# Sequence variants of a minibinder against a SnoaL-like domain protein from Nocardiopsis

Target, SnoaL-like domain-containing protein from Nocardiopsis: MLDRDELQDFLDAYGRELVSGDLDRVAARYTYPVCVVGEEATLALSAPGELKATLGRTARRYQERGVTDLALELRGVEELTDHLVWVDVRRAARASDGKEILVEGRRYLLRVADSSCMICVVVPTGPA

Starting binder, a 63-residue minibinder: MLSREEIEDLARYVQRRLANSNPGGFFSFSDVERAVEEVSREFDVDDDDSRSILEEVLHRLVN

This is the structural model for those sequences.
Amino acid sequence: MLDRDELQDFLDAYGRELVSGDLDRVAARYTYPVCVVGEEATLALSAPGELKATLGRTARRYQERGVTDLALELRGVEELTDHLVWVDVRRAARASDGKEILVEGRRYLLRVADSSCMICVVVPTGPA
Amino acid sequence: MLSREEIEDLARYVQRRLANSNPGGFFSFSDVERAVEEVSREFDVDDDDSRSILEEVLHRLVN
Repeated sequence: MLDRDELQDFLDAYGRELVSGDLDRVAARYTYPVCVVGEEATLALSAPGELKATLGRTARRYQERGVTDLALELRGVEELTDHLVWVDVRRAARASDGKEILVEGRRYLLRVADSSCMICVVVPTGPA
Repeated sequence: MLSREEIEDLARYVQRRLANSNPGGFFSFSDVERAVEEVSREFDVDDDDSRSILEEVLHRLVN
């Protein structure tokens, strides 16, 4: 079971990869299929290419808006089983001067094993 | 070449077609691709604009 510091390290790496546009590394952090569950729709993504297509607009938007840092702040941890963990995350996209350009909430269902941590479900929880 | 507003309008149109064809709200990536392809043919949209519409639809479905 990952402790809170290890979970935060995972989120920090994800944020760096997404803001830099390294979508191959981002997609490698997901298991497939992965479901993105919104209030009115569930989108199923069956392969890394589909995940990358879905996130490409986000990465480009960050670059266009001068975002240099994406902070994924762990706000809560709910251990459902030894290997399934819900995390509640505040995602803050920040400019070089530290100004928060865009803030969003996410919940991720993580499947955790000895040395791996994979995203299985994403729930966008709206603007923070 | 479509404007940002035109891309957004067509993305909303695609989203309405998806909702009508699948009232349970469950979509595969292929379902979205197919809907975008159908609308792109209907409005004679080129490949670059079609990809922009696809990306906008995907963004709207998950936000």

Everything said here about structure or binding comes from computational prediction, and nothing has been measured.

The target site combines two kinds of surface. One is a strand region running through Ala41, Thr42, Leu43, Ala44 and Leu45, mostly small or hydrophobic, with Cys35 and Val36 on another strand segment and Glu40 in a loop beside Ala41. The other is helical and strongly basic: Arg57, Arg60 and Arg61 supply the positive charge, and Glu50, Ala53, Thr54 and Thr58 are also helical. Glu104, Arg106 and Pro124, all in strands, complete the site.

The starting binder meets this site with two segments. In the first, the backbones of Gly25, Phe27 and Phe29 hydrogen-bond to those of target Thr42 and Ala44, while the side chains of Phe26, Phe27 and Phe29 pack against the strand and part of the helical surface. In the second, binder helix 3, Glu55 and Glu56 form salt bridges with Arg60 and Arg57 respectively, His59 hydrogen-bonds to Arg57, and Leu58 and Val62 rest on hydrophobic parts of the surface. Each variant below is compared with the running best, which at the outset is the starting binder.

## 1. F27A

In the F27A variant, the bond with the target is predicted to be weaker than in the running best. Phe27 lies on binder strand 1, where its ring packs on target Ala41. Ala27 keeps the backbone hydrogen bonds with Thr42 and Ala44 but loses that packing. On helix 3, the contacts of Leu58 and Val62 with Leu43 and the His59 hydrogen bond to Arg57 also disappear. The likely reason is size: a methyl group covers far less hydrophobic surface than a phenyl ring. Phe27 stays.

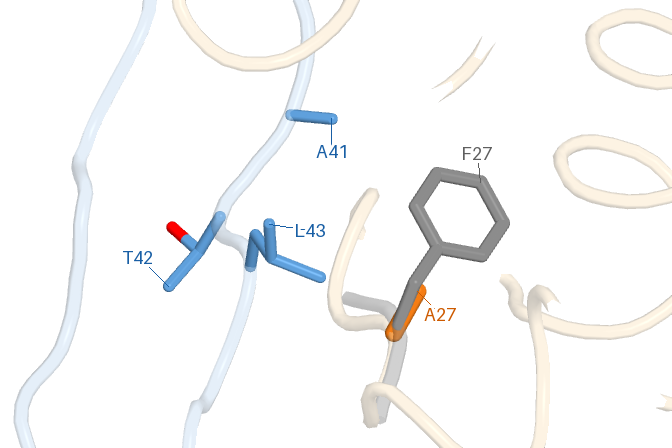
Close-up of F27A near target Ala41, Thr42 and Leu43, with the old side chain in gray, the new one in orange and the target's residues in blue. Dashes in these pictures mark polar contacts in a single prediction; a bond that most other predictions lack is treated as absent in the text.

## 2. F29Y

Effect on predicted affinity, F29Y: none of note expected. Phe29, at helix 2, packs on target Leu45, Glu50 and Ala53 and shares a backbone hydrogen bond with Ala44. Tyr29 retains every one of these contacts. Elsewhere, His59 gains a hydrogen bond to Arg61, Val62 loses Leu43, and binder Arg4 comes close to the like-charged Arg57. The shared aromatic ring probably accounts for the similar result, the added hydroxyl being tolerated. The running best is unchanged, with Phe29 in place.

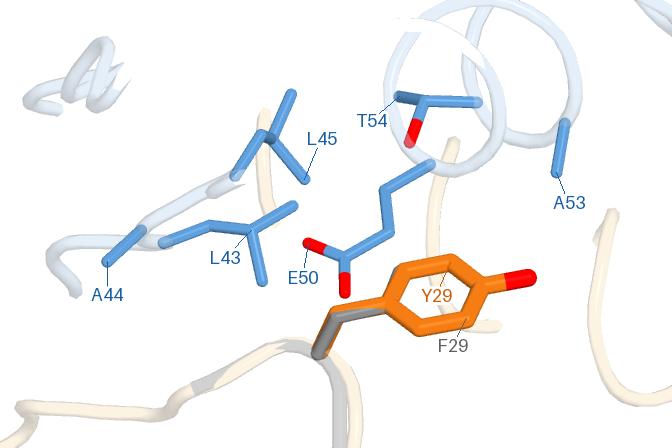
Close-up of F29Y near target Leu43, Ala44, Leu45, Glu50, Ala53 and Thr54.

## 3. F26L and F29W

With F26L and F29W tried together, binding to the target drops, per model. Phe26, on strand 1, packs on target Thr42 and Ala44; Leu26 reaches only Thr42. Trp29 still packs on Glu50 and Ala53 but loses both Leu45 and the backbone hydrogen bond with Ala44. Glu55 gains a salt bridge with Arg57, yet helix 3 gives up its contacts with Leu43. The bulk of tryptophan may fit poorly at position 29, though the pair does not show which substitution costs more. Neither is carried forward.

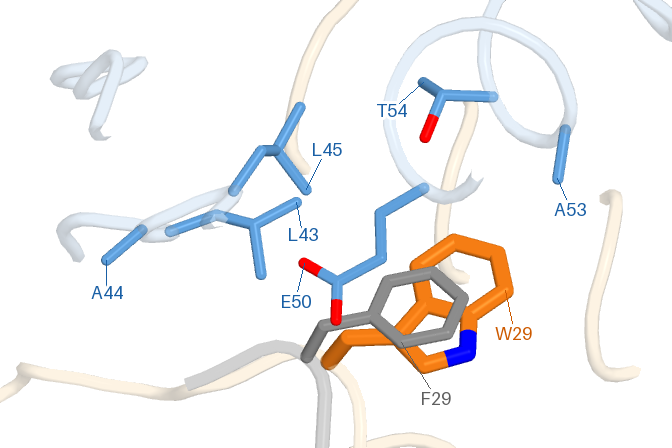
Close-up of F29W near target Leu43, Ala44, Leu45, Glu50, Ala53 and Thr54.

## 4. E55R

The predicted interface for E55R is likely worse than that of the running best. Glu55, on helix 3, forms a salt bridge with target Arg60. Arg55 instead sits near that residue with the same charge, while packing on Arg57. His59 exchanges its hydrogen bond to Arg57 for one to Arg61, and Val62 loses Leu43. Charge offers a simple explanation: an attraction becomes a repulsion on a target surface already rich in arginine. Glu55 is kept.

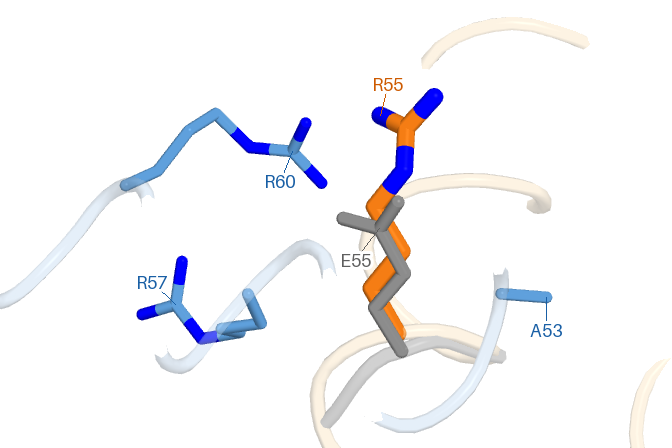
Close-up of E55R near target Ala53, Arg57 and Arg60.

## 5. F29M and E56M

If the binder takes on F29M and E56M, its engagement with the target will likely be impaired. Met29 keeps the backbone hydrogen bond with target Ala44 and the packing on Leu45 and Glu50, but no longer touches Ala53. Glu56, on helix 3, forms a salt bridge with Arg57, whereas Met56 has no lasting contact with the target. Leu58 also loses Leu43 and Thr54. Loss of the negative charge at position 56 probably contributes, but the two substitutions are not separated. The starting binder remains the running best.

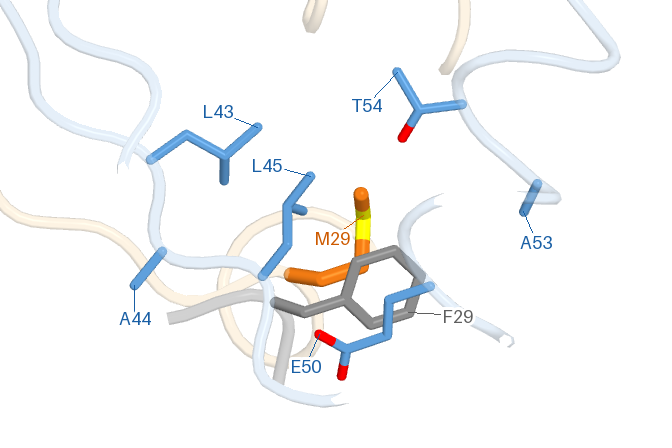
Close-up of F29M near target Leu43, Ala44, Leu45, Glu50, Ala53 and Thr54.

## 6. G25R and H59Y

In the variant that joins G25R and H59Y, the bond with the target is predicted to be stronger than in the running best. Gly25, in a loop, offers only a backbone hydrogen bond with target Thr42. Arg25 keeps it and adds a salt bridge with Glu40, a side-chain hydrogen bond to that residue's backbone, and packing on Glu40 and Ala41. On helix 3, His59 packs on Arg57 and hydrogen-bonds to it; Tyr59 packs on both Arg57 and Arg61 and hydrogen-bonds to Arg61. Leu58 and Val62 lose Leu43. Opposite charges at Arg25 and Glu40 plausibly help, but the gain belongs to the pair. Both substitutions are carried forward.

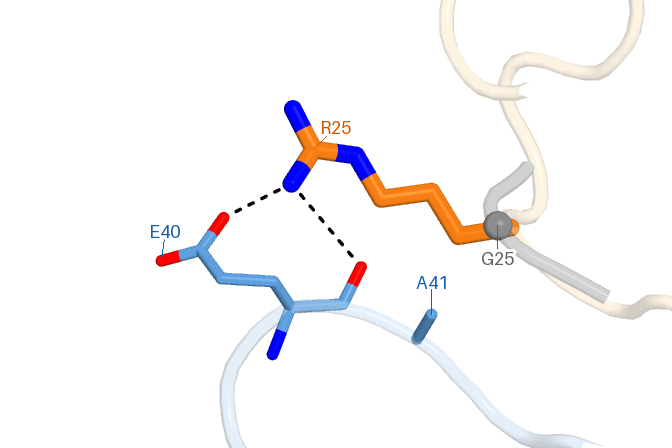
Close-up of G25R near target Glu40 and Ala41.

## 7. N63G

Effect on predicted affinity, N63G: strongly detrimental. Asn63, in the loop at the end of the binder, hydrogen-bonds to target Arg106 in the running best. Gly63 leaves only slight contact with Glu104 and Pro124, and the neighbouring Val62 loses Thr54. Glycine has no side chain with which to replace the lost hydrogen bond, which probably explains the direction of the change, if not its full size. Asn63 is retained.

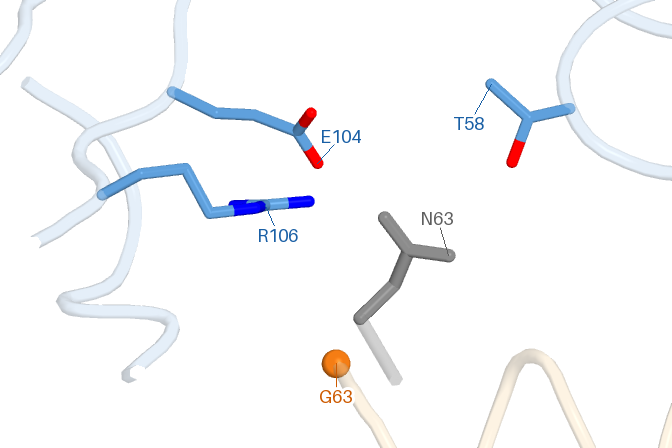
Close-up of N63G near target Thr58, Glu104 and Arg106.

## 8. A19R

With A19R tried, binding to the target holds about steady, per model. Ala19, on helix 1, has no lasting contact with the target, and Arg19 achieves only a slight one with Glu40. Elsewhere, Glu56 packs on Arg57, and binder Arg4 again approaches that arginine with like charge. The new side chain probably engages the target too little to matter much, despite a charge opposite to that of Glu40. Ala19 stays.

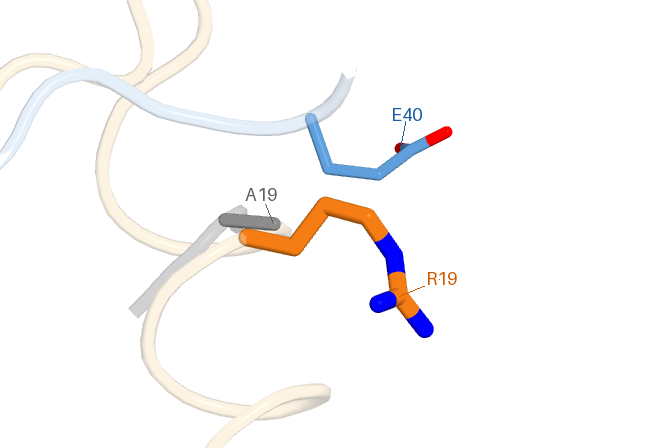
Close-up of A19R near target Glu40.

## 9. S28N and F29E

The predicted interface for S28N with F29E is likely far worse than that of the running best. Ser28, on strand 1, makes minor contact with target Leu43 and Ala44, while Phe29 supplies the packing on Leu45, Glu50 and Ala53. The model places neither Asn28 nor Glu29 reliably, so none of these contacts can be counted on. A charged side chain is a poor substitute for an aromatic ring against Leu45 and Ala53, and it also brings negative charge towards Glu50. The share due to S28N is unknown. Both substitutions are dropped.

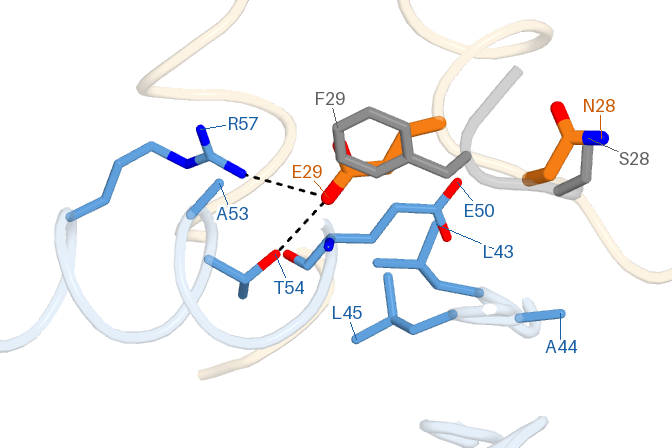
Close-up of S28N and F29E near target Leu43, Ala44, Leu45, Glu50, Ala53, Thr54 and Arg57.

## 10. Y59Q and V62H

If the binder takes on Y59Q and V62H, its engagement with the target will likely be severely impaired. Both positions are on helix 3. Tyr59 packs on target Arg57 and Arg61 and hydrogen-bonds to Arg61; Gln59 keeps only the packing on Arg57. His62 touches the same residues as Val62, namely Val36 and Thr54. Losing the broad aromatic ring at position 59 may matter, but a polar ring in place of valine could also be costly, and the pair leaves this open. Tyr59 and Val62 remain.

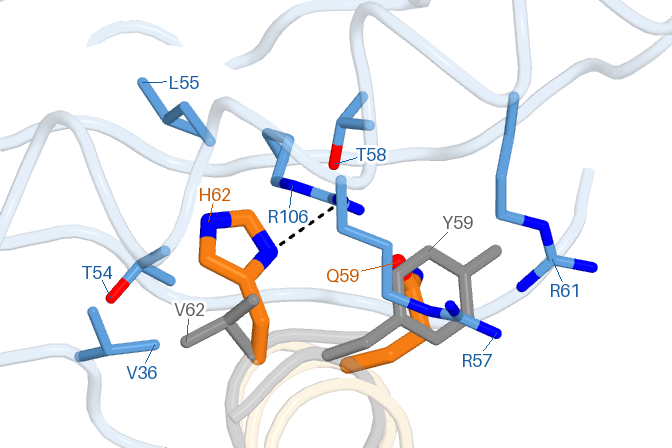
Close-up of Y59Q and V62H near target Val36, Thr54, Leu55, Arg57, Thr58, Arg61 and Arg106.

## 11. Y59F and L61V

In the variant with Y59F and L61V, the bond with the target is predicted to be much weaker than in the running best. Phe59 still packs on target Arg57 and Arg61, and adds Thr58, but lacks the hydroxyl and the hydrogen bond to Arg61. Leu61, also on helix 3, makes minor contact with Val36, Ala41 and Leu43; Val61 packs on Leu43. Glu55 gains packing on Arg57. One lost hydrogen bond seems too little to explain so large a drop, and the contacts show no other clear cause. Neither substitution is adopted.

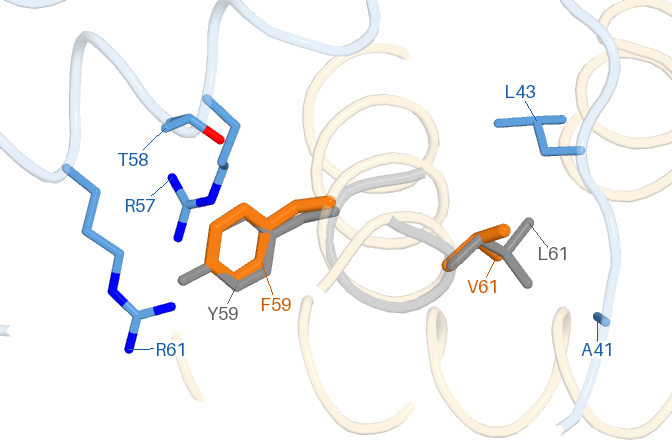
Close-up of Y59F and L61V near target Ala41, Leu43, Arg57, Thr58 and Arg61.

## 12. F29N and V32W

Effect on predicted affinity, F29N with V32W: strongly detrimental. Phe29 again stands to lose its packing on target Leu45, Glu50 and Ala53, and its backbone hydrogen bond with Ala44. Val32, further along helix 2, only grazes Leu43. Neither Asn29 nor Trp32 settles into a reliable modelled position. Asparagine is small and polar, so it probably cannot replace the hydrophobic cover of phenylalanine, although the bulky Trp32 may also disturb the fit. Phe29 and Val32 are kept.

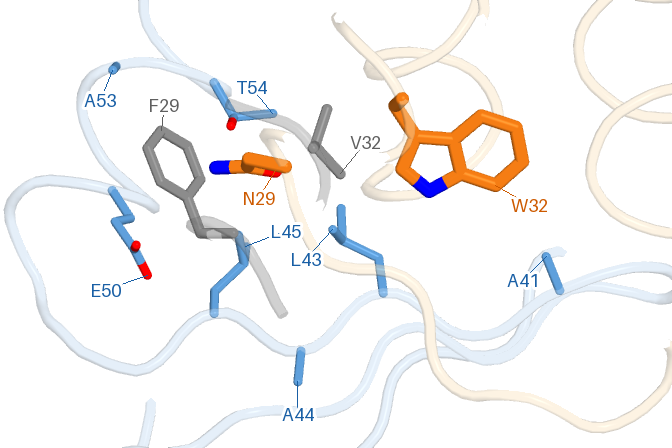
Close-up of F29N and V32W near target Ala41, Leu43, Ala44, Leu45, Glu50, Ala53 and Thr54.

## 13. N63H

With N63H tried, binding to the target rises, per model. Asn63 hydrogen-bonds to target Arg106 alone, whereas His63 hydrogen-bonds to Thr58, Glu104 and Arg106. The backbone of Val62 gains a hydrogen bond to Arg106, and Glu55 packs on Arg57. Against this, Tyr59 loses its hydrogen bond to Arg61, and binder Arg4 nears that arginine with like charge. The polar ring of histidine probably suits this mixed, polar corner of the target. N63H joins G25R and H59Y in the running best.

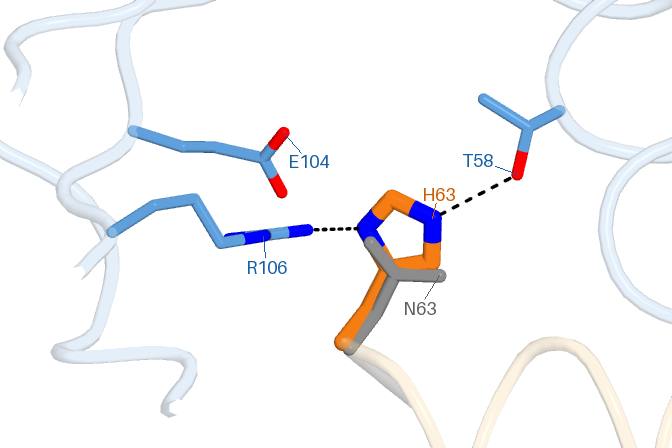
Close-up of N63H near target Thr58, Glu104 and Arg106.

## 14. S28P

The predicted interface for S28P is likely worse than that of the running best. Ser28 contributes little directly, grazing target Leu43 and Ala44, and Pro28 grazes only Ala44. The larger changes are on helix 3: Glu55 loses its salt bridge with Arg57, Tyr59 its packing on Thr58, and Leu61 its packing on Leu43, while Leu58 gains Leu43. Proline restricts the backbone, which may disturb a strand that relies on backbone hydrogen bonds, though none of those bonds is seen to break. Ser28 stays.

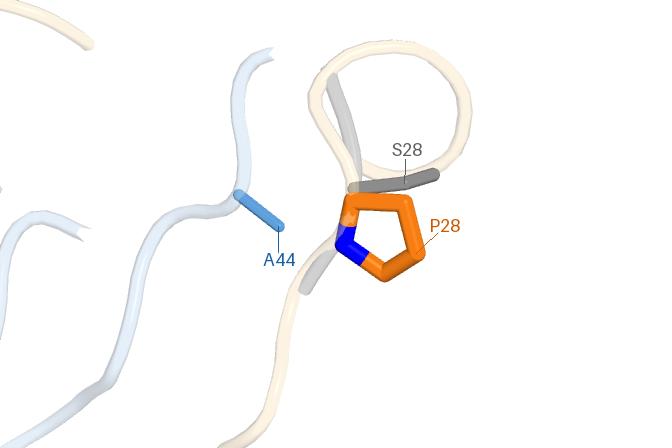
Close-up of S28P near target Ala44.

## 15. S3T and F27Y

If the binder takes on S3T and F27Y, its engagement with the target will likely be enhanced. Residue 3, in a loop, has no lasting contact with the target as either serine or threonine. Tyr27 repeats the contacts of Phe27: packing on Ala41 and backbone hydrogen bonds with Thr42 and Ala44. The contacts therefore do not explain the gain, nor does the pair show which substitution provides it. Tyrosine at least preserves the aromatic ring. Both substitutions are carried forward, alongside G25R, H59Y and N63H.

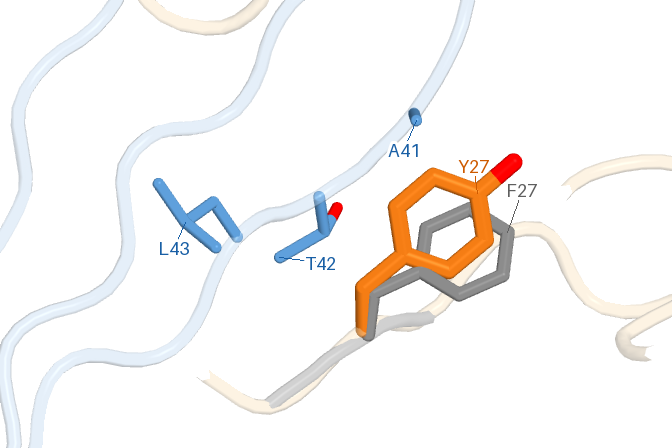
Close-up of F27Y near target Ala41, Thr42 and Leu43.

## 16. H63Y

In the H63Y variant, the bond with the target is predicted to be weaker than in the running best. His63 hydrogen-bonds to target Thr58, Glu104 and Arg106; Tyr63 makes none of these bonds and packs on Leu102 and Glu104 instead. Helix 3 also loses the Ser52 backbone hydrogen bond to Arg57 and the salt bridges of Glu55 with Arg57 and Glu56 with Arg61. The larger tyrosine ring probably cannot take the place of histidine here, so packing replaces polar contact. His63 is retained.

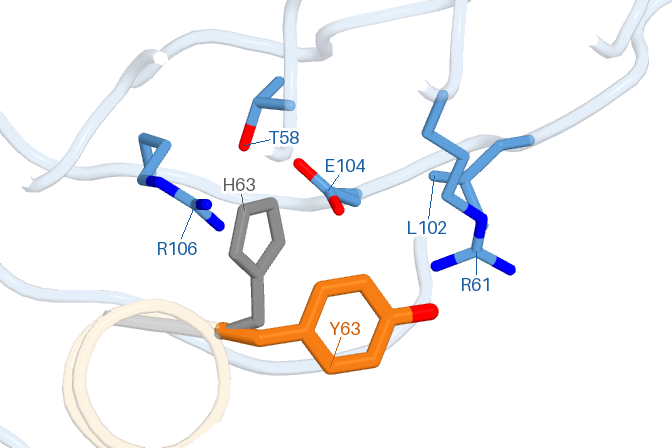
Close-up of H63Y near target Thr58, Arg61, Leu102, Glu104 and Arg106.

## 17. R25H and V32L

Effect on predicted affinity, R25H with V32L: strongly detrimental. His25 keeps the packing on target Ala41 and the backbone hydrogen bond with Thr42, but loses both the salt bridge with Glu40 and the hydrogen bond to its backbone. Leu32 gains packing on Leu43. On helix 3, the Ser52 backbone hydrogen bond to Arg57 and the Glu55 salt bridge with that residue are gone. Histidine is shorter than arginine and less reliably charged, which probably weakens the pairing with Glu40, but V32L may share the blame. Arg25 and Val32 remain.

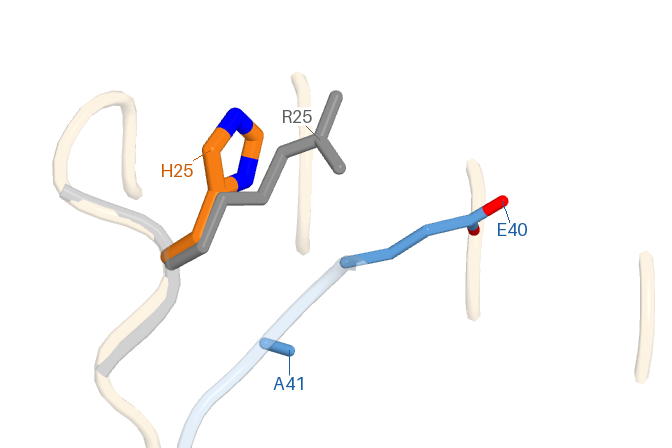
Close-up of R25H near target Glu40 and Ala41.

## The final design

The overall best is the variant that carries S3T, G25R, F27Y, H59Y and N63H. It is predicted to bind far better than the starting binder, and its modelled interface is confident.

Final binder: MLTREEIEDLARYVQRRLANSNPGRFYSFSDVERAVEEVSREFDVDDDDSRSILEEVLYRLVH

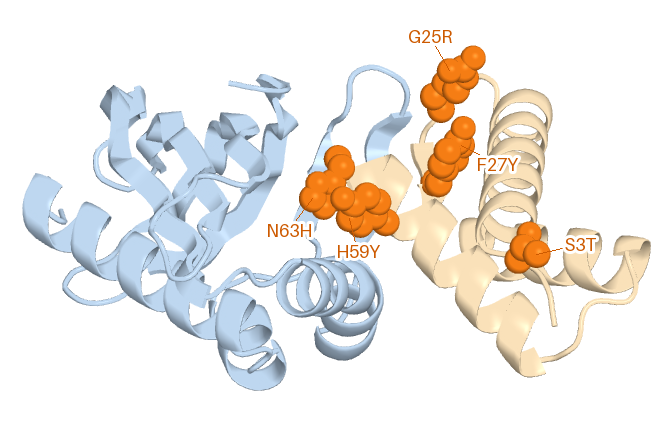
The whole final complex, with the target in pale blue, the binder in pale orange and the side chains that differ from the start as orange spheres.

## What this target wants from a binder

The predictions favor a binder that covers the target strand with aromatic side chains and meets the arginine-rich helical surface with acids. At position 27, an aromatic ring over Ala41 is preferred: alanine is worse, while tyrosine appears in an improved pair. At position 29, phenylalanine and tyrosine perform alike. Tryptophan, methionine, glutamate and asparagine all occur in weaker variants, each alongside a second substitution, so the case against them is consistent but not isolated. Ser28 is best not replaced by proline.

On helix 3, position 55 calls for a negative charge, since arginine there is worse on its own. Glu56 plausibly plays the same part opposite Arg57 and Arg61, although its only replacement came with F29M. Tyr59 suits the arginine surface in the final design, but its benefit and the cost of replacing it were always seen in company with other changes.

At the edges, Arg25 pairs with Glu40, and histidine appears to be a weaker substitute, again with the doubt of a paired change. Position 63 gives the clearest lesson, because each substitution there was tried alone: histidine is favored over asparagine, glycine is much worse than asparagine, and tyrosine is worse than histidine. A compact polar side chain that can hydrogen-bond to Thr58, Glu104 and Arg106 is what this corner seems to need. Above all, the predictions advise against placing positive charge at position 55, beside the target's arginines, and, less certainly, against giving up the aromatic ring that covers Leu45 and Ala53.